Replacements in an antibody Fv directed at a sensor histidine kinase

Target, a sensor histidine kinase from Actinomycetota: MHCRLHTNGTPVALPSSYEVALLRAAQTSLSNVTRHARASTAVVTLGYLDTEVTLDIYDDGTGFDPTAVRPAPDGSGYGLTGLRERITALGGSMAVESAPGDGTAVAIRLPLTPEEIR

Starting Fv, with heavy (HC) and light (LC) chains each numbered sequentially: VH: QVQLQQSGPRLVRPSQTLSLTCAISGDSITNEDAYWSWIRQSPSRGLEWLGRTDANDPGRNKYAVSVESRITVNPDTSRNQFTLQLNSVTPEDTALYYCARELITPSPLHVLDYWGQGTLVTVSS VL: QSALTQPASVSGSPGQSITISCTGTSSDVGRYIGVHWYQQHPDKAPKVLLYEVSERASGVSSRFSGSKSGNTASLTISGLQAEDQADYHCQSYDFRRRAVFGGGTKLTVL

Predicted structure:
């Protein structure tokens, strides 16, 4: 499996809470790829836009049906619920798109204000 | 420099299969950073992506919903080319057909960075 | 499967700035930084102008810039020149990573 990291836009300093949340999102998403996806490629993209920072984690693996996902009895699920709650608490949003045979994309946005780029 | 050279018939009768070929120079069809795509353009529909092949794993090919029951995109690694087959054509399939490289960018999306010159295909009796 | 919305035409005089919009949904333009722009002159194949919202393809003038806010991406051309007269297409990906194009915008330089 090939894993790539890409940064788009001009990097700015982020709050420590953003950095922790984005790092955890990348770790959780890449762990899911390693364990479940049988992907040939995984791409992590960190985007610095005018009013938001974005993190996208994409794999070309097997995907899953997000309407059928349940926590495993032993707690070894995809870990996405806790991540979504953390992102929402920071004022951001998280979307997961997946389907069997279509791979998986996790997309995260966290708001930026002009003063956060100082 | 990457170049895409298109070939195939310019007139196809209704109910027949439209077949086009795209030959690649300056890159390999097995380039792990690329998919290989067909797009068509008509005045009424604009640009319309039809599908792509992953020459390293054709089981991951993807097609537009509008044509998915009729389309096949096949790589030919020995000739460094790929083909479009569109079955059961009608006059609504009359369009300018392009092949293109769909380069995998570092983001979760792809970009069509090199295009063939285009082949106008007319579907008519 | 949704088409992206672009104005059918835009015009401007040499030296002016113009902006072409591309509106999608929260599932395509609004989710990804992978909004691309293509320039197409008459009787030519499209060629990539901008990718990933704002990154210029090799050899593209800095007069071309891109941005995105919410579900709308924008292409801005500053210092408009006669050779900028062309069709401009935006492109993103739907939920299942199939490419989707806007309807195209004809730019006329007056």

All structures and outcomes were predicted by computation, not measured in an assay.

1. HC P106T was combined with LC R97L. HC P106, in CDR-H3, had rested against target H6 and made a backbone hydrogen bond to target T45, while LC R97, in CDR-L3, had lain against target Y58 and hydrogen-bonded to the backbone of target D102. The variant ranked worse than the starting design, which remained the current lead. It could not be placed reliably on the target, so the loss of these contacts was only a possible explanation.

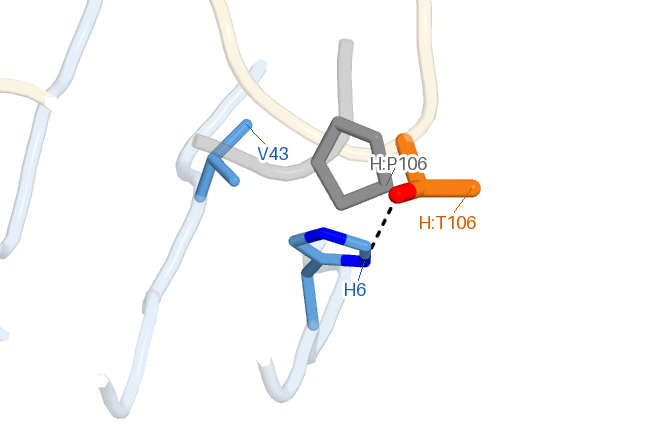
HC P106T near target H6 and V43, with the old side chain in gray, the new one in orange and target residues in blue. Throughout, dashed lines are the polar contacts of just the one model drawn; some don't hold up in repeat predictions, and the text doesn't count them.

2. This trial paired HC R60Y with LC Y32D. HC R60, in CDR-H2, had only grazed target D60, and LC Y32, in CDR-L1, had hydrogen-bonded to target E97. Predicted affinity decreased, and neither replacement was kept. No dependable pose emerged. Both replacements made the Fv more negative near acidic target residues, which may have been unfavorable.

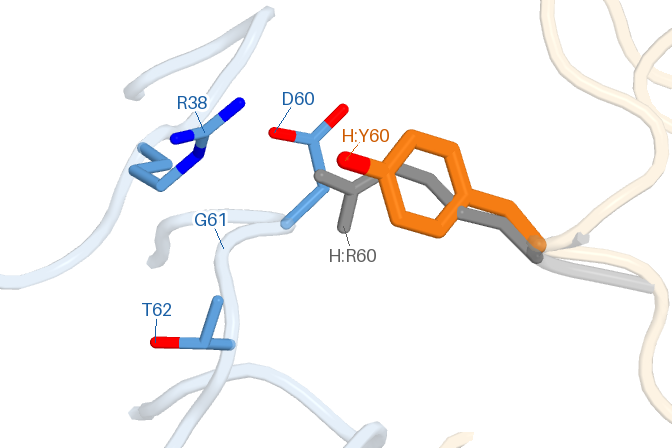
HC R60Y, with the variant superimposed on the earlier design's pose, near target R38, D60, G61 and T62.

3. HC R60N and LC F95R replaced, respectively, the arginine beside target D60 and a CDR-L3 phenylalanine that had packed against target E97. The pair was predicted to be damaging and was dropped. The binding geometry was again uncertain, leaving no contacts to explain the result. Placing an arginine near target E97 was evidently not enough to make this combination favorable.

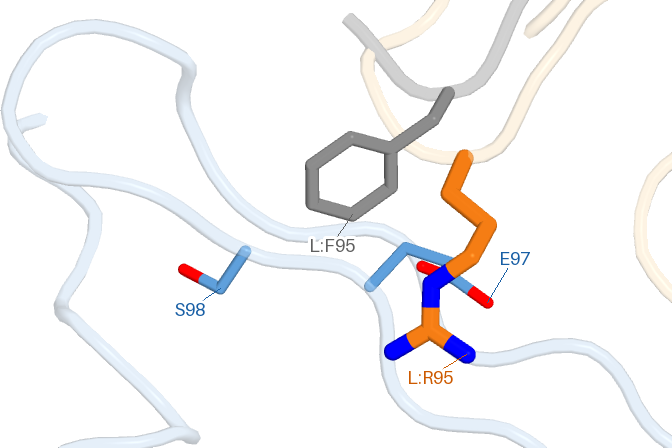
LC F95R beside target E97 and S98.

4. HC P106D and LC Y32G removed the proline that had contacted target H6 and T45 and the tyrosine that had hydrogen-bonded to target E97. The modelled interaction became much stronger, and the variant became the current lead. The new residues made little contact themselves: HC D106 brushed target R4, and LC G32 brushed target T54. LC R31, however, stopped packing against target E97 and gained a salt bridge to target D56. LC F95 gained contact with target A99, and LC K68 approached the like-charged target R109. Removing the bulky ring may have let CDR-L1 settle differently against the target's strands, while aspartate complemented target R4, but the two contributions could not be separated.

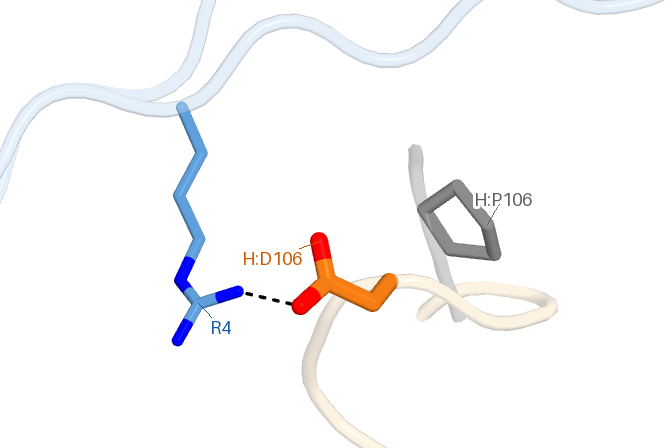
HC P106D near target R4, with the old binder superimposed on the new pose.

5. HC E102D/D106K altered two acidic residues of CDR-H3. HC E102 had made no consistent target contact, and HC D106 had lightly touched target R4. Predicted affinity fell, so the current lead was retained. HC D102 stayed off the target, HC K106 lay against target H6, and HC S107 gained a backbone hydrogen bond to target T45, but LC F95 lost target A99. Reversing the charge near target R4 plausibly outweighed the new contacts, although HC E102D could also have affected the loop's shape.

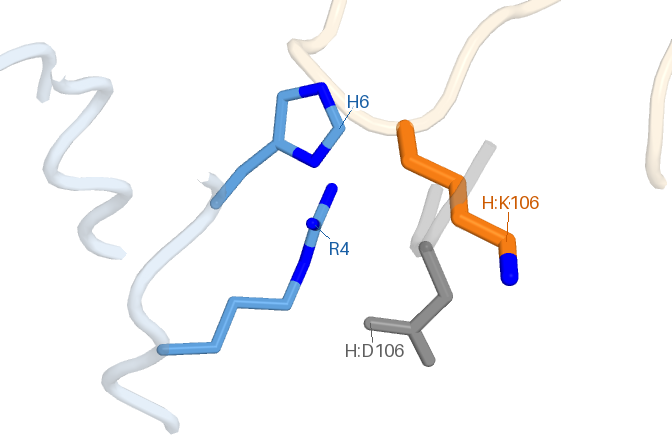
HC D106K beside target R4 and H6.

6. HC T105E was tested with LC G32R. The threonine had lacked a stable target contact, and the glycine had just reached target T54. This combination was predicted to be deleterious and was not carried forward. HC E105 grazed target R4, and LC R32 formed salt bridges with target D56 and E97. Meanwhile, LC R31 lost its bridge to target D56, and LC S27 lost its hydrogen bond to target E97. The new arginine thus appeared to take over partners that its neighbors had already engaged.

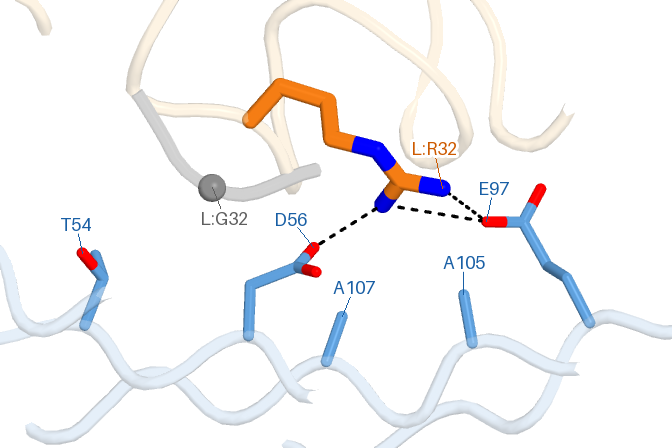
LC G32R among target T54, D56, E97, A105 and A107.

7. HC T105E/P108R changed two CDR-H3 residues, neither of which held a persistent target contact in the current lead. The variant ranked better and was adopted as the current lead. HC R108 packed against and hydrogen-bonded to target H6, and LC S69 gained a hydrogen bond to target T51, whereas HC E105 found no stable partner. The contacts suggested that arginine's length and polar tip suited this site, though the trial did not isolate it from the glutamate.

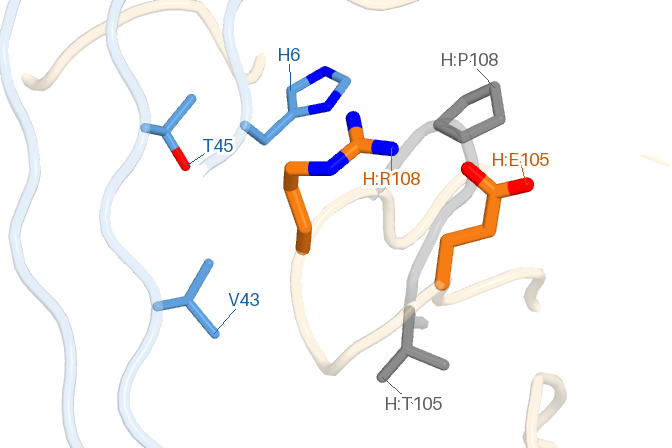
HC T105E/P108R near target H6, V43 and T45, with the old binder overlaid on the new pose.

8. LC G32R/V53T replaced the glycine beside target T54 and a CDR-L2 valine that had packed against target L49. Predicted affinity decreased sharply, and the current lead stood. LC R32 only skimmed target D56, Y58 and A105, and LC T53 made no lasting contact. Backbone hydrogen bonds appeared elsewhere, but the one from LC G30 to target R109 was lost, as was the bridge from LC R31 to target D56. Arginine probably disturbed CDR-L1 again, and the more polar threonine may have been a poor partner for leucine.

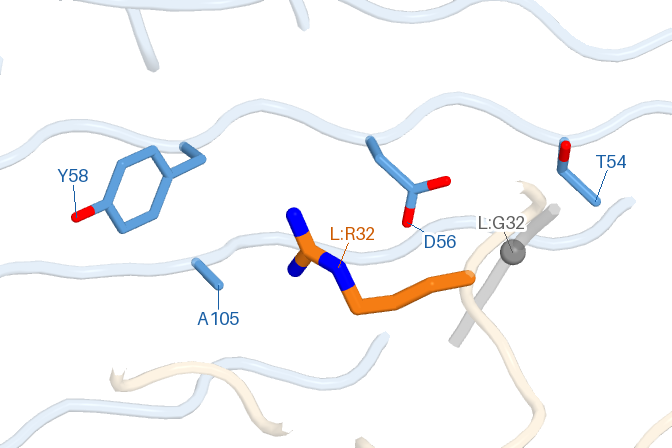
LC G32R near target T54, D56, Y58 and A105.

9. LC S27V/R96S replaced a serine that had hydrogen-bonded to target E97 and an arginine that had packed against target D102 in a salt bridge. The modelled interaction became much weaker, and both replacements were discarded. LC V27 lay against target E97, but its side chain could not donate a hydrogen bond, and LC S96 scarcely reached target D102. Depriving two target carboxylates of these polar partners was the likely cause, with the share of each unknown.

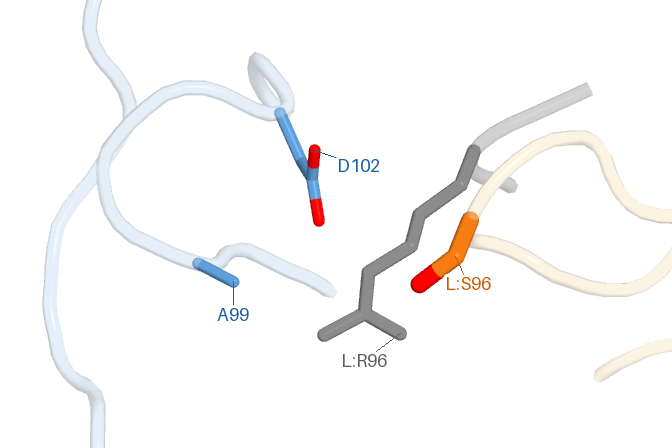
LC R96S near target A99 and D102.

10. HC R108A was paired with LC R97T. HC R108 had packed and hydrogen-bonded at target H6, and LC R97 had rested on target Y58. The variant ranked far worse than the current lead, which was kept. LC T97 still contacted target Y58, but HC A108 hardly reached target H6, and LC S69 lost its bond to target T51. New backbone hydrogen bonds from CDR-H3 to target R4 and H6 did not compensate. The contacts pointed toward the shortening of HC R108, without excluding a cost from the lost LC charge.

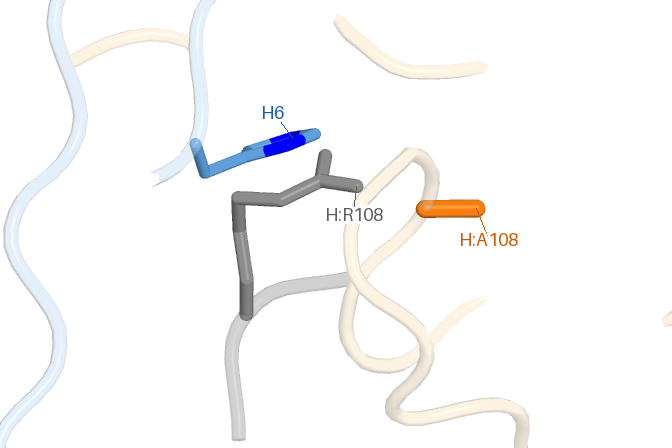
HC R108A beside target H6, with the old binder superimposed on the new pose.

11. HC V111Y was tested alone, at a CDR-H3 position that had made no regular contact with the target. It was predicted to be neutral, and the current lead kept its valine. The tyrosine did not engage the target either, which probably explained why the larger ring was tolerated. LC K68 moved away from target R109 without evident benefit.

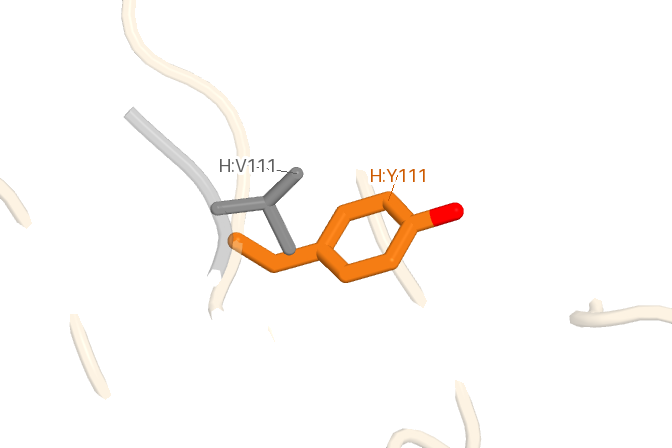
HC V111Y, with no target residue close enough to be drawn.

12. HC D106E and LC G32I enlarged the aspartate, which in the current lead formed a salt bridge with target R4, and the glycine that grazed target T54. Together they were predicted to be highly damaging and were not retained. HC E106 lacked the bridge and only brushed target H6, while LC I32 placed a nonpolar group against target D56. HC R108 lost its hydrogen bond to target H6, LC V53 left target L49, and LC G70 lost a backbone hydrogen bond to target E52. Added bulk at either site may have shifted the Fv, even with charge conserved.

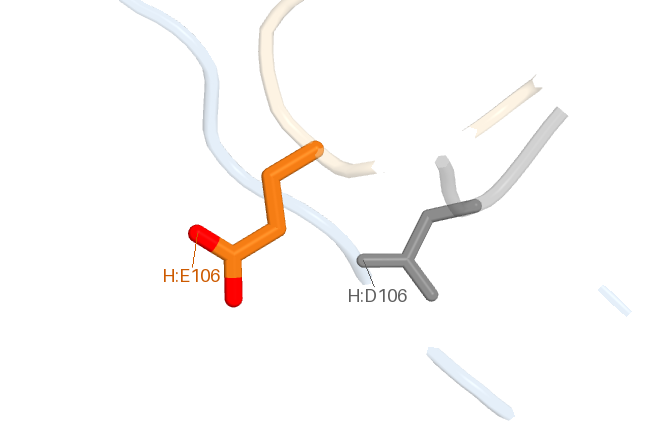
HC D106E, with the old binder overlaid on the new pose and no target residue near enough to be drawn.

13. HC R108G was combined with LC I33L. The arginine had engaged target H6, and the isoleucine had packed against target N8, T45 and L49. A large decrease in predicted affinity left the current lead unchanged. LC L33 preserved those contacts and added target G47, but HC G108 made only glancing contact with target R4 and V43. Salt bridges from HC D106 to target R4 and from LC K68 to target E52 disappeared. As in trial 10, losing the arginine seemed the likelier cause, though the leucine was not tested separately.

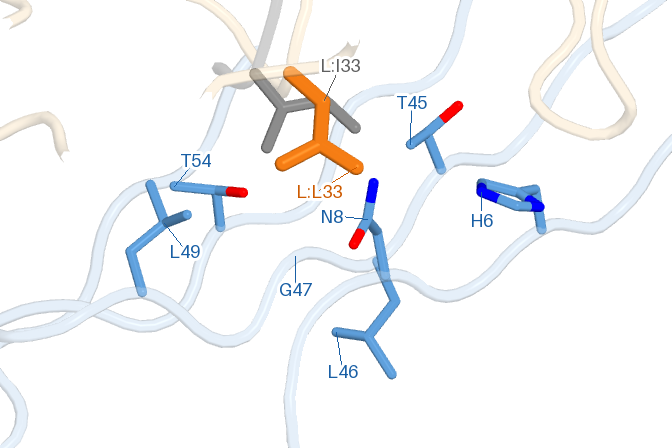
LC I33L among target H6, N8, T45, G47, L49 and T54.

14. LC E52H replaced a CDR-L2 glutamate that had hydrogen-bonded to target N8. This replacement was predicted to be beneficial, and the variant became the current lead. LC H52 touched target N8 only lightly, but HC R108 now hydrogen-bonded to that residue, and HC D106 gained packing and a backbone hydrogen bond with target H6. The benefit therefore seemed indirect: removing the glutamate may have freed target N8 for the arginine and let CDR-H3 sit more closely.

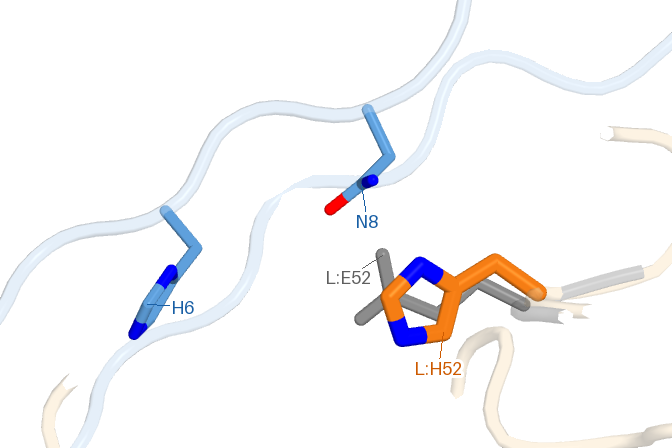
LC E52H near target H6 and N8.

The best design carried HC T105E/P106D/P108R and LC Y32G/E52H. It ranked far better than the starting Fv, and its interface was predicted with confidence.

Final Fv: VH: QVQLQQSGPRLVRPSQTLSLTCAISGDSITNEDAYWSWIRQSPSRGLEWLGRTDANDPGRNKYAVSVESRITVNPDTSRNQFTLQLNSVTPEDTALYYCARELIEDSRLHVLDYWGQGTLVTVSS VL: QSALTQPASVSGSPGQSITISCTGTSSDVGRGIGVHWYQQHPDKAPKVLLYHVSERASGVSSRFSGSKSGNTASLTISGLQAEDQADYHCQSYDFRRRAVFGGGTKLTVL

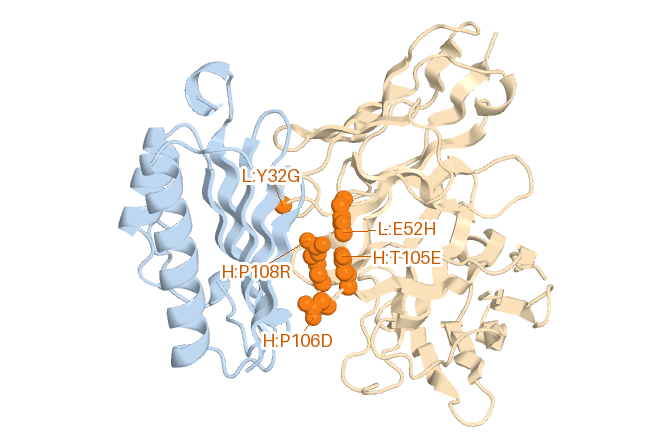
The whole final complex, with the target in pale blue, the binder in pale orange and the side chains that differ from the start as orange spheres.

Overall, the predictions favored basic or hydrogen-bonding partners for the target's acidic residues: LC R31 for target D56, LC S27 for target E97, HC R60 for target D60, and LC R96 and HC K62 for target D102. In CDR-H3, they favored a short acidic side chain at HC 106, beside target R4 and H6, and a long arginine at HC 108, spanning target H6, N8, V43 and T45. Nonpolar packing came from LC I33 and V53 around target L49, and from LC F95 along target E97 to A99. Glycine was preferred at LC 32, and histidine over glutamate at LC 52, the only gain traced to a single replacement.

The changes to avoid were all inferred from paired replacements. They included bulk at LC 32, a longer or positive side chain at HC 106, shortening of HC R108, removal of the polar partners of target E97 and D102, and polar residues in place of LC V53 or F95. New contacts were generally not favored when they came at the expense of established ones.